# Nanobody mutants against a VRR-NUC domain-containing protein

The target was a VRR-NUC domain-containing protein: MTTPEGQNTLFLKQACKKLGITAFKLGFEGTVGAPDWLLMRDGRHILIELKAKKGRLSPQQQRMIRTLEDEGAFEVFVCHDTDSIKTAICWGLFGGVNVTRDL

The starting nanobody, numbered sequentially along its chain: QVQLQESGGGLVQAGGSLRLSCTTSGRGSGRLHVSWFRQAPGEEREFVGAILRVYGRTYYADSVKGRFTISRDNAKNTFYLQMNSLKTEDTAVYYCAAQQMPASLPKPENMDYWGQGTQVTVSS

Structure prediction before any mutation:
Amino acid sequence: MTTPEGQNTLFLKQACKKLGITAFKLGFEGTVGAPDWLLMRDGRHILIELKAKKGRLSPQQQRMIRTLEDEGAFEVFVCHDTDSIKTAICWGLFGGVNVTRDL
Amino acid sequence: QVQLQESGGGLVQAGGSLRLSCTTSGRGSGRLHVSWFRQAPGEEREFVGAILRVYGRTYYADSVKGRFTISRDNAKNTFYLQMNSLKTEDTAVYYCAAQQMPASLPKPENMDYWGQGTQVTVSS
């Protein structure tokens, strides 16, 4: 039985493969609160935190996201369903063009 | 506590232009991702556009793309919505809204803070 977060992970991986996006699952050794995924395409990159439901970020996640934004200039998206994943991809990697219509 | 105050609404003829301002203040107001929404009578709140903090990238609803421009002035803690080539369909109450973290889509239910709104009326 697939969890909602597992379903979102499968959708993300399939979408990246279909759209030519390079995707890496992340883990920051010795650190908690790192975003789950790095997505890259054509000189652009975003970080994605996948959640099963819309909810609050942990304090550790909030601190890590602030650090990534302020010191690394990363765009970080929190996604809890296929619509939020599609929007993150379109906005972050395709300049707002809806490339996800056929997913 | 973050506070948002819109200004600049009013009556304008179709084809005209109007600039809305959203002044931000309070603790944490330097870390905002700002979005504009609008609501016509009897309609749900509609996304208009957003400006993200990190790169200052802007995103627009298809209905306003090419006519509306979002910008910011960090020295004044103010975000602007420049509306050009206005149509009667643009008549609505316009709201600025903000997320303190760039972690969610700019949907109304994801906003941490809202302004009071400013009326824009476009007459033919």
């Amino acid at each position: 039985m697939t969890t909602p977060e597992g379903q979102n992970t499968l959708f993300l991986k399939q979408a990246c493969k279909k759209l030519g996006i390079t995707a890496f699952k992340l883990g920051f050794e010795g650190t908690v609160g790192a975003p789950d995924w790095l997505l890259m395409r054509d000189g652009r990159h975003i970080l994605i935190e996948l959640k099963a439901k819309k909810g609050r970020l942990s304090p550790q996640q909030q601190r890590m996201i602030r650090t990534l934004e302020d010191e690394g200039a990363f765009e970080v998206f929190v996604c809890h369903d296929t619509d939020s994943i599609k929007t993150a991809i379109c906005w972050g990697l395709f300049g707002g063009v809806n490339v996800t219509r056929d997913l | 506590q973050v506070q948002l105050q819109e200004s600049g609404g009013g009556l304008v003829q179709a084809g005209g232009s109007l600039r809305l301002s959203c002044t931000t203040s309070g603790r944490g107001s330097g870390r905002l991702h700002v979005s504009w929404f609008r609501q016509a009578p009897g309609e749900e709140r509609e996304f208009v556009g957003a400006i993200l903090r990190v790169y200052g990238r802007t995103y627009y609803a298809d209905s306003v793309k090419g006519r509306f421009t979002i910008s910011r002035d960090n020295a004044k803690n103010t975000f602007y919505l420049q509306m050009n080539s206005l149509k009667t369909e643009d008549t609505a109450v316009y709201y600025c809204a903000a997320q303190q973290m760039p972690a969610s889509l700019p949907k109304p239910e994801n906003m941490d803070y809202w302004g009071q709104g400013t009326q824009v009326t476009v007459s033919s």

None of these binders was made or assayed, so every structure and outcome is a computed prediction.

## A103V

The first mutant, A103V in CDR3, was predicted to bind better than the starting design and became the reference. Alanine had only grazed the target's F77 and V78, and valine only grazed V78, so its own contacts explained little. Nearby, however, the binder's P102 gained a backbone-to-backbone hydrogen bond with target V78, and in CDR1 its H33 gained a hydrogen bond to target E69. The branched valine may have favored an extended loop shape suited to pairing with a strand.

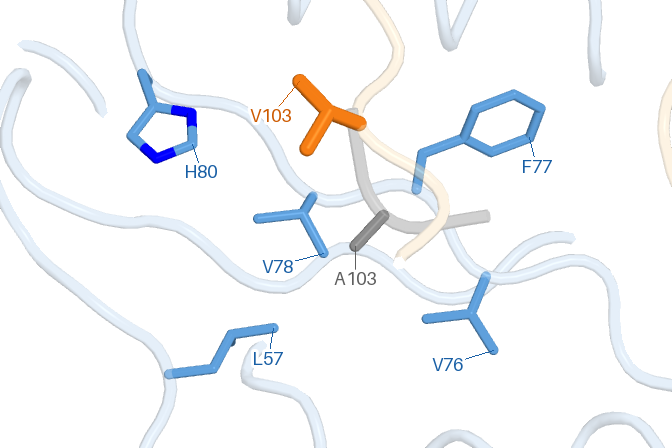
A103V beside target V76, F77 and V78, with the old side chain in gray, the new one in orange and target residues in blue. These views use one predicted model apiece and draw its polar contacts as dashes; some don't hold up in repeat predictions, and the text doesn't count them.

## R31Q+M101D

R31Q+M101D brought a large predicted loss. In CDR1, R31 had formed salt bridges with the target's E69 and D70, while M101 in CDR3 had rested against target L57, Q62 and I65. The mutant could not be placed reliably on the target. Removing a complementary charge and putting a carboxylate on a largely nonpolar patch were both plausible costs.

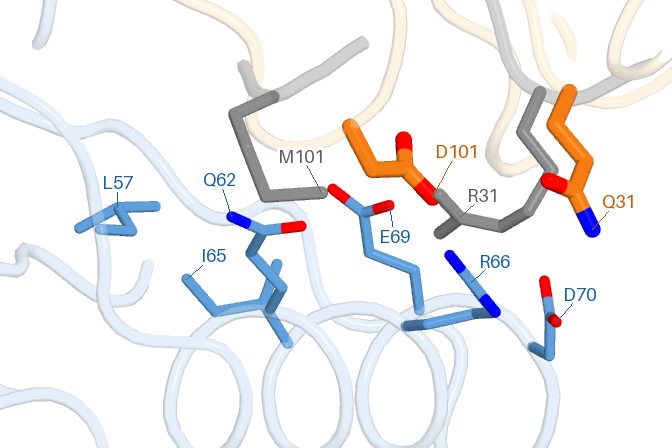
R31Q+M101D with target L57, Q62, I65, R66, E69 and D70.

## V54Y

On its own, V54Y in CDR2 was predicted to be very harmful. Valine had nestled against the target's E69, A73 and F74, and with tyrosine no dependable binding arrangement emerged. A spot that suited a compact side chain probably lacked room for an aromatic ring.

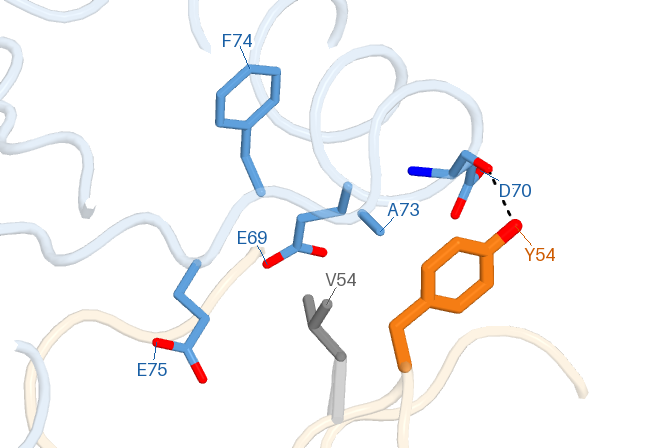
V54Y among target E69, A73, F74 and E75.

## V54K+R57Y

The CDR2 pair V54K+R57Y was predicted to bind far worse than the reference. It exchanged the compact valine for a long, charged side chain and removed the arginine that had formed a salt bridge with target E75. The modelled complex was too uncertain to show what either new residue did.

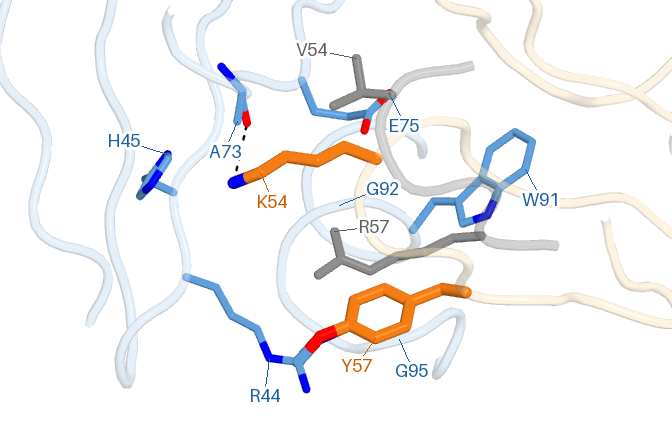
V54K+R57Y with target R44, A73, E75 and W91.

## R53S+V54K

For R53S+V54K, also in CDR2, the result was a predicted loss. The binder's R53 had paired with both E69 and D70 on a target helix, whereas serine merely brushed target E75. The new lysine made its own salt bridge to target D70 but gave up valine's contacts, and the binder's H33 and Y55 lost their hydrogen bonds. Moving the positive charge along by one residue apparently could not replace the original arrangement.

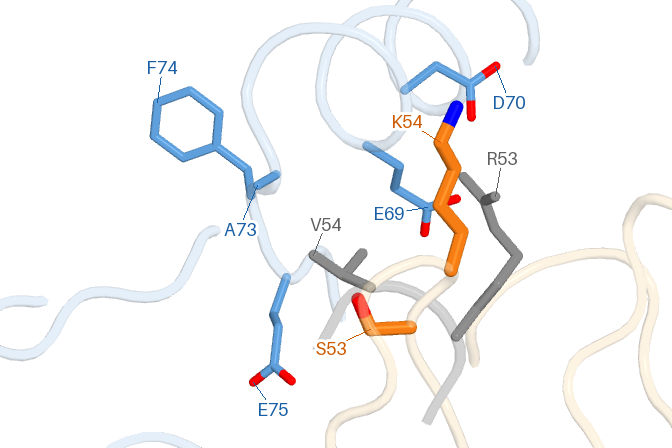
R53S+V54K near target E69, D70, A73 and E75.

## L52F+R57H

A large predicted loss followed L52F+R57H in CDR2. Leucine had lain against the target's aromatic F77 and W91, and arginine had paired with target E75. No trustworthy placement was found for the mutant. Phenylalanine may have crowded the aromatic patch, or the shorter, mostly neutral histidine may have fitted poorly, but the two effects could not be separated.

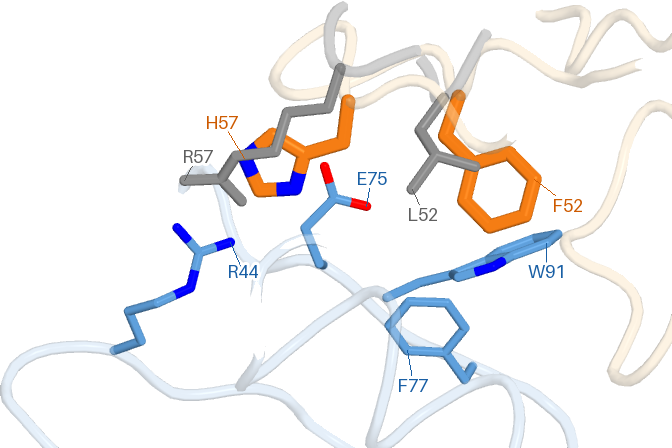
L52F+R57H with target R44, E75, F77 and W91.

## M101Y

The single CDR3 mutation M101Y was predicted to be harmful. Methionine had touched the target's L57, Q62 and I65; tyrosine kept only Q62 and added a hydrogen bond to target R66. Next door, the binder's P102 lost its contact with target V76 and its backbone bond to V78. In this version of the loop, accommodating the ring seemed to pull the backbone off the target strand.

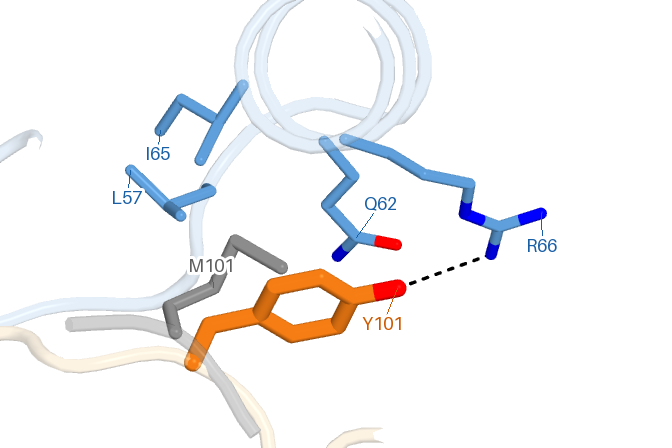
M101Y beside target L57, Q62, I65 and R66.

## Y59L+S104K

Y59L+S104K was predicted to be harmless but no improvement, so it was not kept. In CDR2, leucine still touched target W91 but lost tyrosine's hydrogen bond to that residue's backbone. In CDR3, lysine gave up serine's hydrogen bonds with target V78 and S84. New bonds from the binder's R53 and Y55 to target E69 and E75, respectively, may have offset those losses.

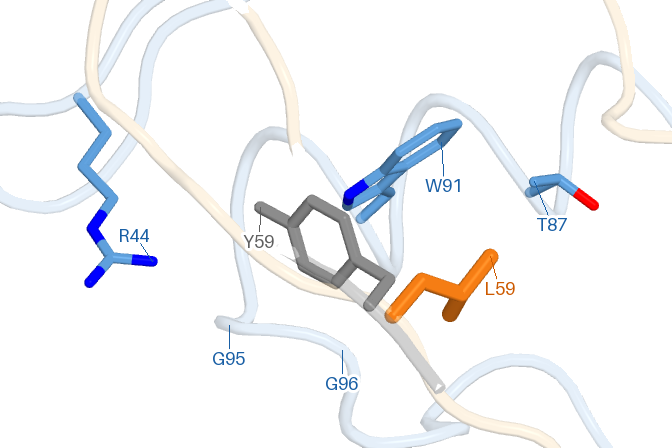
Y59L, one mutation of the pair, with target T87, W91, G95 and G96.

## R57K+S104N

With R57K+S104N, the nanobody was predicted to bind much worse. Its R57 had paired with target E75, and its S104 had hydrogen-bonded to the backbones of target V78 and S84 while sitting against A88. Both replacements preserved the general chemistry, one positive and one polar, yet the mutant had no convincing bound structure. Side-chain shape may have mattered at either position.

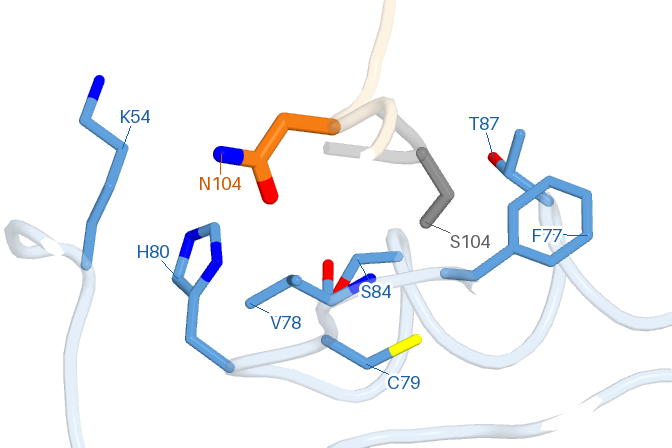
S104N near target F77, V78, S84 and T87.

## R53K+P102N

R53K+P102N gave a predicted loss. In CDR2, lysine kept the salt bridge to target E69 but not the one to D70, perhaps because it lacked arginine's broad charged group. In CDR3, asparagine touched target V78 but lost proline's backbone bond to it, along with the nonpolar contacts to target I65 and V76. Either mutation could have been responsible.

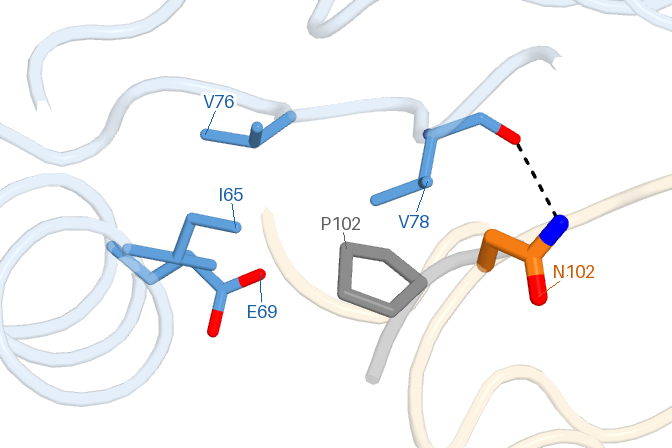
P102N with target I65, E69, V76 and V78.

## R31Q+Y55G

The combination R31Q+Y55G was predicted to be harmful. Glutamine in CDR1 lost the salt bridges to target E69 and D70 and scarcely reached R66. In CDR2, tyrosine had leaned on target A73 and E75 and bonded to the A73 backbone, whereas glycine made no lasting contact. The binder's P102 also lost its backbone bond with target V78, and new contacts around target R66 evidently did not compensate.

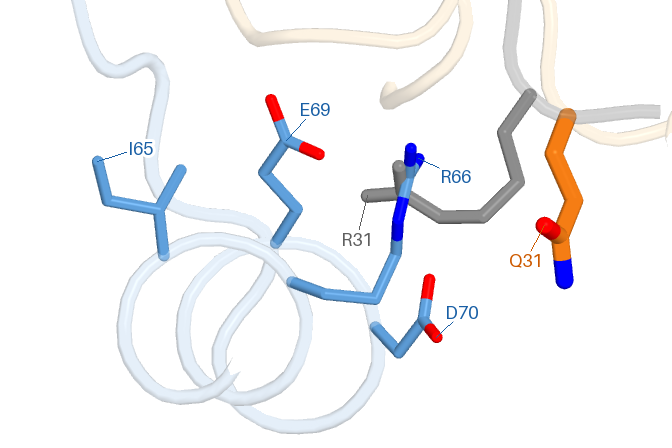
R31Q beside target I65, R66, E69 and D70.

## M101F+P102A

M101F+P102A in CDR3 produced a predicted gain, and both mutations joined A103V in the reference. The contacts did not readily explain why. Phenylalanine touched only Q62 of methionine's three target partners, and alanine just skimmed target V76, F77 and V78, without proline's backbone bond. Elsewhere, the binder's R57 came to rest against target R44. Removing proline might have let the loop accommodate a ring more easily, although neither mutation was examined alone.

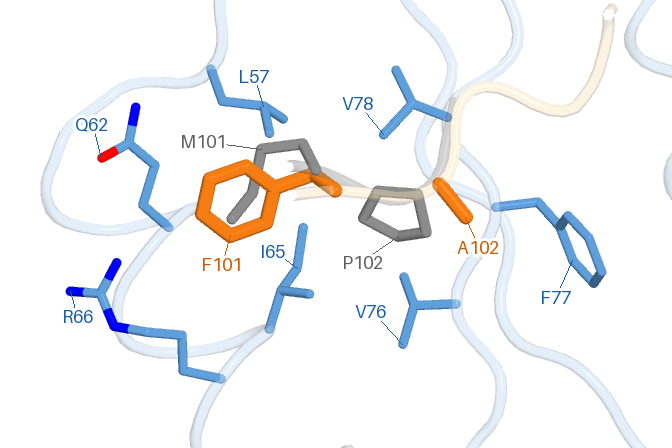
M101F+P102A with target Q62, I65, V76, F77 and V78.

## Y59L

Against this new reference, Y59L alone was predicted to bind worse. Leucine stayed on target W91 but lost the hydrogen bond to its backbone and the contact with target G96. The binder's framework residue F47 also left W91, and its Y55 left target A73. Tyrosine probably suited this spot because it offered both a broad ring and a hydroxyl able to reach the target backbone.

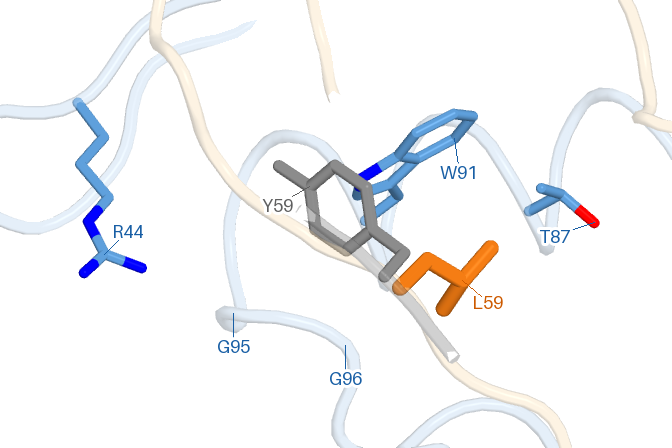
Y59L near target R44, W91, G95 and G96.

## V54N+Y59W

The CDR2 mutant V54N+Y59W came out as a predicted loss. Asparagine made hydrogen bonds to the backbone of target E69 and F74, and tryptophan spread over target C90, W91 and G96. However, tyrosine's bond to the W91 backbone disappeared, as did the binder's F47 contact with W91 and its R57 salt bridge with target E75. The new interactions were apparently worth less than those they displaced, perhaps partly because burying an amide means stripping away its water.

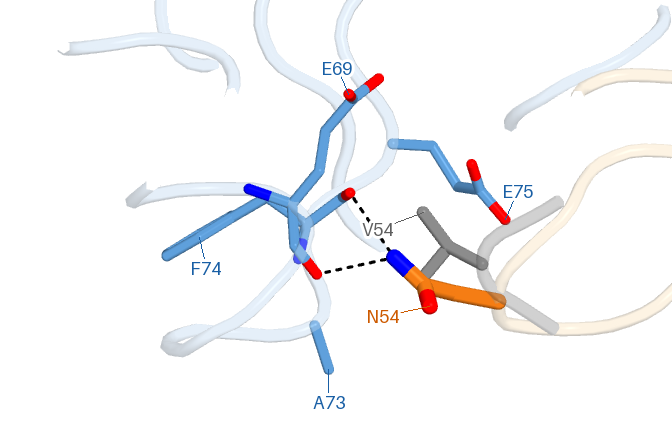
V54N among target E69, A73, F74 and E75.

## Y59K+V103L

Y59K+V103L was predicted to be strongly harmful. Lysine in CDR2 lay along target T87 and W91 without tyrosine's hydrogen bond, and the binder's F47 lost hold of W91. Leucine in CDR3 made more contact than valine had, reaching target F77 and W91 and pairing its backbone with V78. A charge against the nonpolar W91 surface was a plausible cause, but the larger leucine could also have shifted the fit.

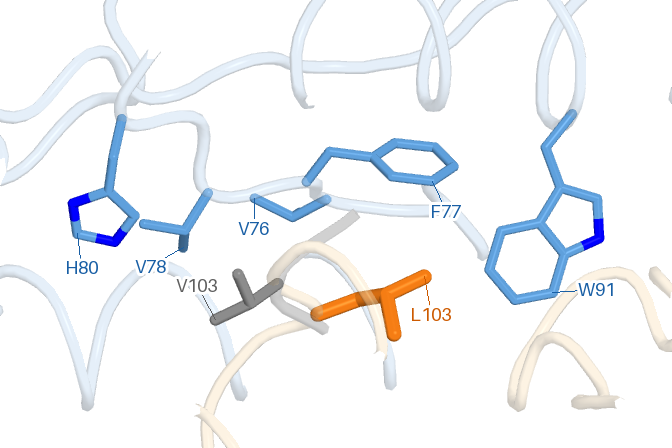
V103L with target V76, F77, V78 and W91.

## R57I

R57I in CDR2 left predicted binding about unchanged, and the reference stayed as it was. Arginine had formed a salt bridge with target E75 while lying close to the like-charged target R44. Isoleucine gave up both the attraction and the repulsion, settling against target W91 and G95 with a hydrogen bond from its backbone to W91. The salt bridge therefore appeared to be replaceable.

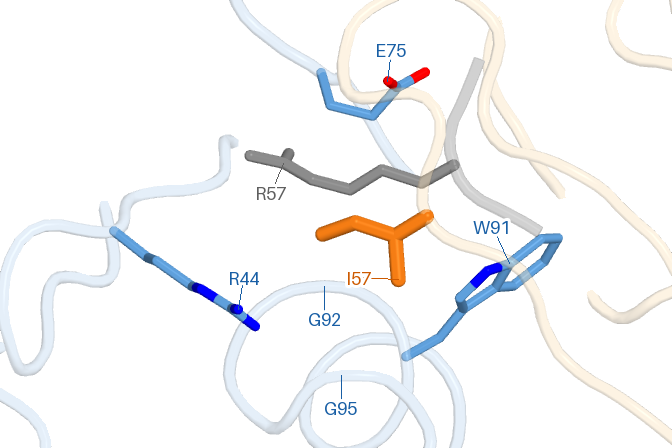
R57I beside target R44, E75, W91 and G95.

## R57K

At the same position, R57K caused a large predicted loss. Lysine kept the salt bridge with target E75 and remained near the positive target R44, though it now rested on E75 instead of R44. So small a change in contacts did not account for the outcome. Arginine's flat end may have stacked against R44 in a way lysine could not, and lysine gained none of isoleucine's alternative contacts.

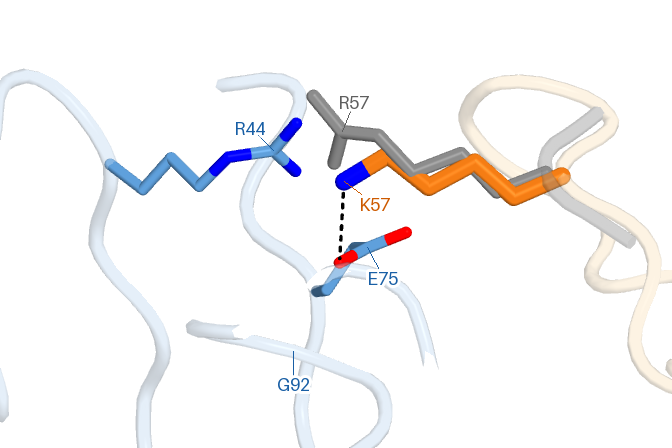
R57K with target R44, E75 and G92.

## R57Y+A102V

The mutant R57Y+A102V was predicted to bind worse. Tyrosine in CDR2 lost the salt bridge to target E75, lay against target R44 and G92, and bonded through its backbone to W91. Valine in CDR3 settled on target F77 and formed a backbone bond with V78, which looked favorable. The binder's F47 and Y55 lost contacts, but they had also done so with the harmless R57I, leaving the cause unclear.

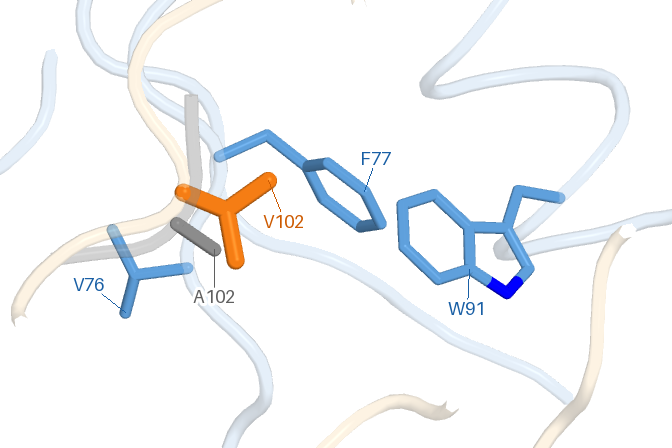
A102V near target V76, F77 and W91.

## F101Y+A102I

F101Y+A102I in CDR3 was predicted to be helpful and became the reference. Where phenylalanine had touched only target Q62, tyrosine reached L57, Q62 and I65 and hydrogen-bonded to R66. Isoleucine replaced alanine's faint contacts with packing against target F77 and a backbone bond to V78. Beside proline, tyrosine had come at the cost of that backbone bond; beside isoleucine, the two coexisted. This suggested that the value of position 101 depended on its neighbor.

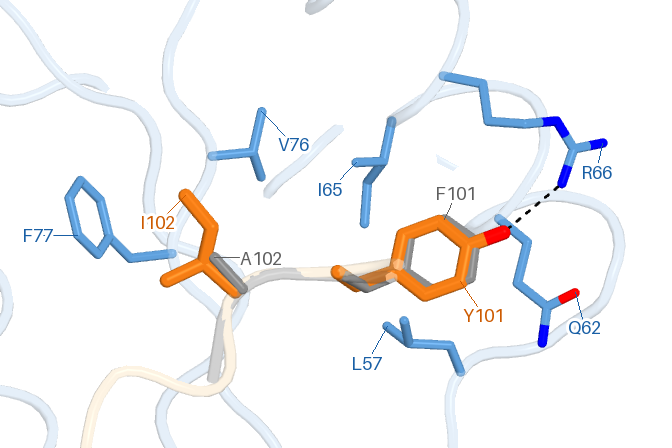
F101Y+A102I with target L57, Q62, I65, R66 and F77.

## M101Y+P102I+A103V and what the target favored

The best design overall differed from the start by M101Y+P102I+A103V and was predicted to bind far better, with a confidently modelled interface.

Its sequence was: QVQLQESGGGLVQAGGSLRLSCTTSGRGSGRLHVSWFRQAPGEEREFVGAILRVYGRTYYADSVKGRFTISRDNAKNTFYLQMNSLKTEDTAVYYCAAQQYIVSLPKPENMDYWGQGTQVTVSS

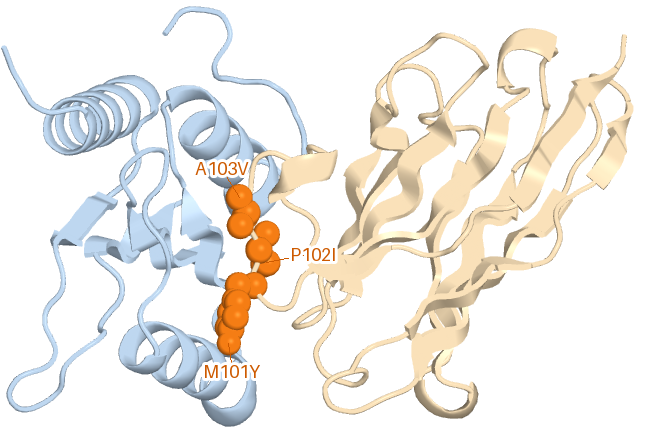
The whole final complex, with the target in pale blue, the binder in pale orange and the side chains that differ from the start as orange spheres.

The predictions favored a CDR3 that paired its backbone with the target strand at V78, as the binder's I102 and S104 did in the final design. The best combination placed tyrosine at 101, against the target helix bearing Q62, I65 and R66, followed by branched nonpolar residues at 102 and 103. These positions were best judged together, since tyrosine beside proline was a predicted loss.

Outside that stretch, the predictions favored keeping what was there. Binder arginines at 31 and 53, supported by H33, met the target's acidic E69 and D70. A compact valine at 54 and a tyrosine at 55 covered the target from A73 to E75. The binder's F47, A50, L52, Y59 and P106 surrounded target W91 with nonpolar surface, and Y59 added a hydrogen bond to its backbone. Binder position 57 accepted either arginine or isoleucine.

The clearest things to avoid, each predicted to be harmful on its own, were a bulky tyrosine at 54, lysine at 57 and leucine at 59. Aspartate at 101 and lysine at 54 or 59 were also suspect, though they appeared only in double mutants. In these predictions, neither conserving a charge nor adding a hydrogen bond was enough by itself: a side chain also had to suit the shape of its site and its neighbors in the loop.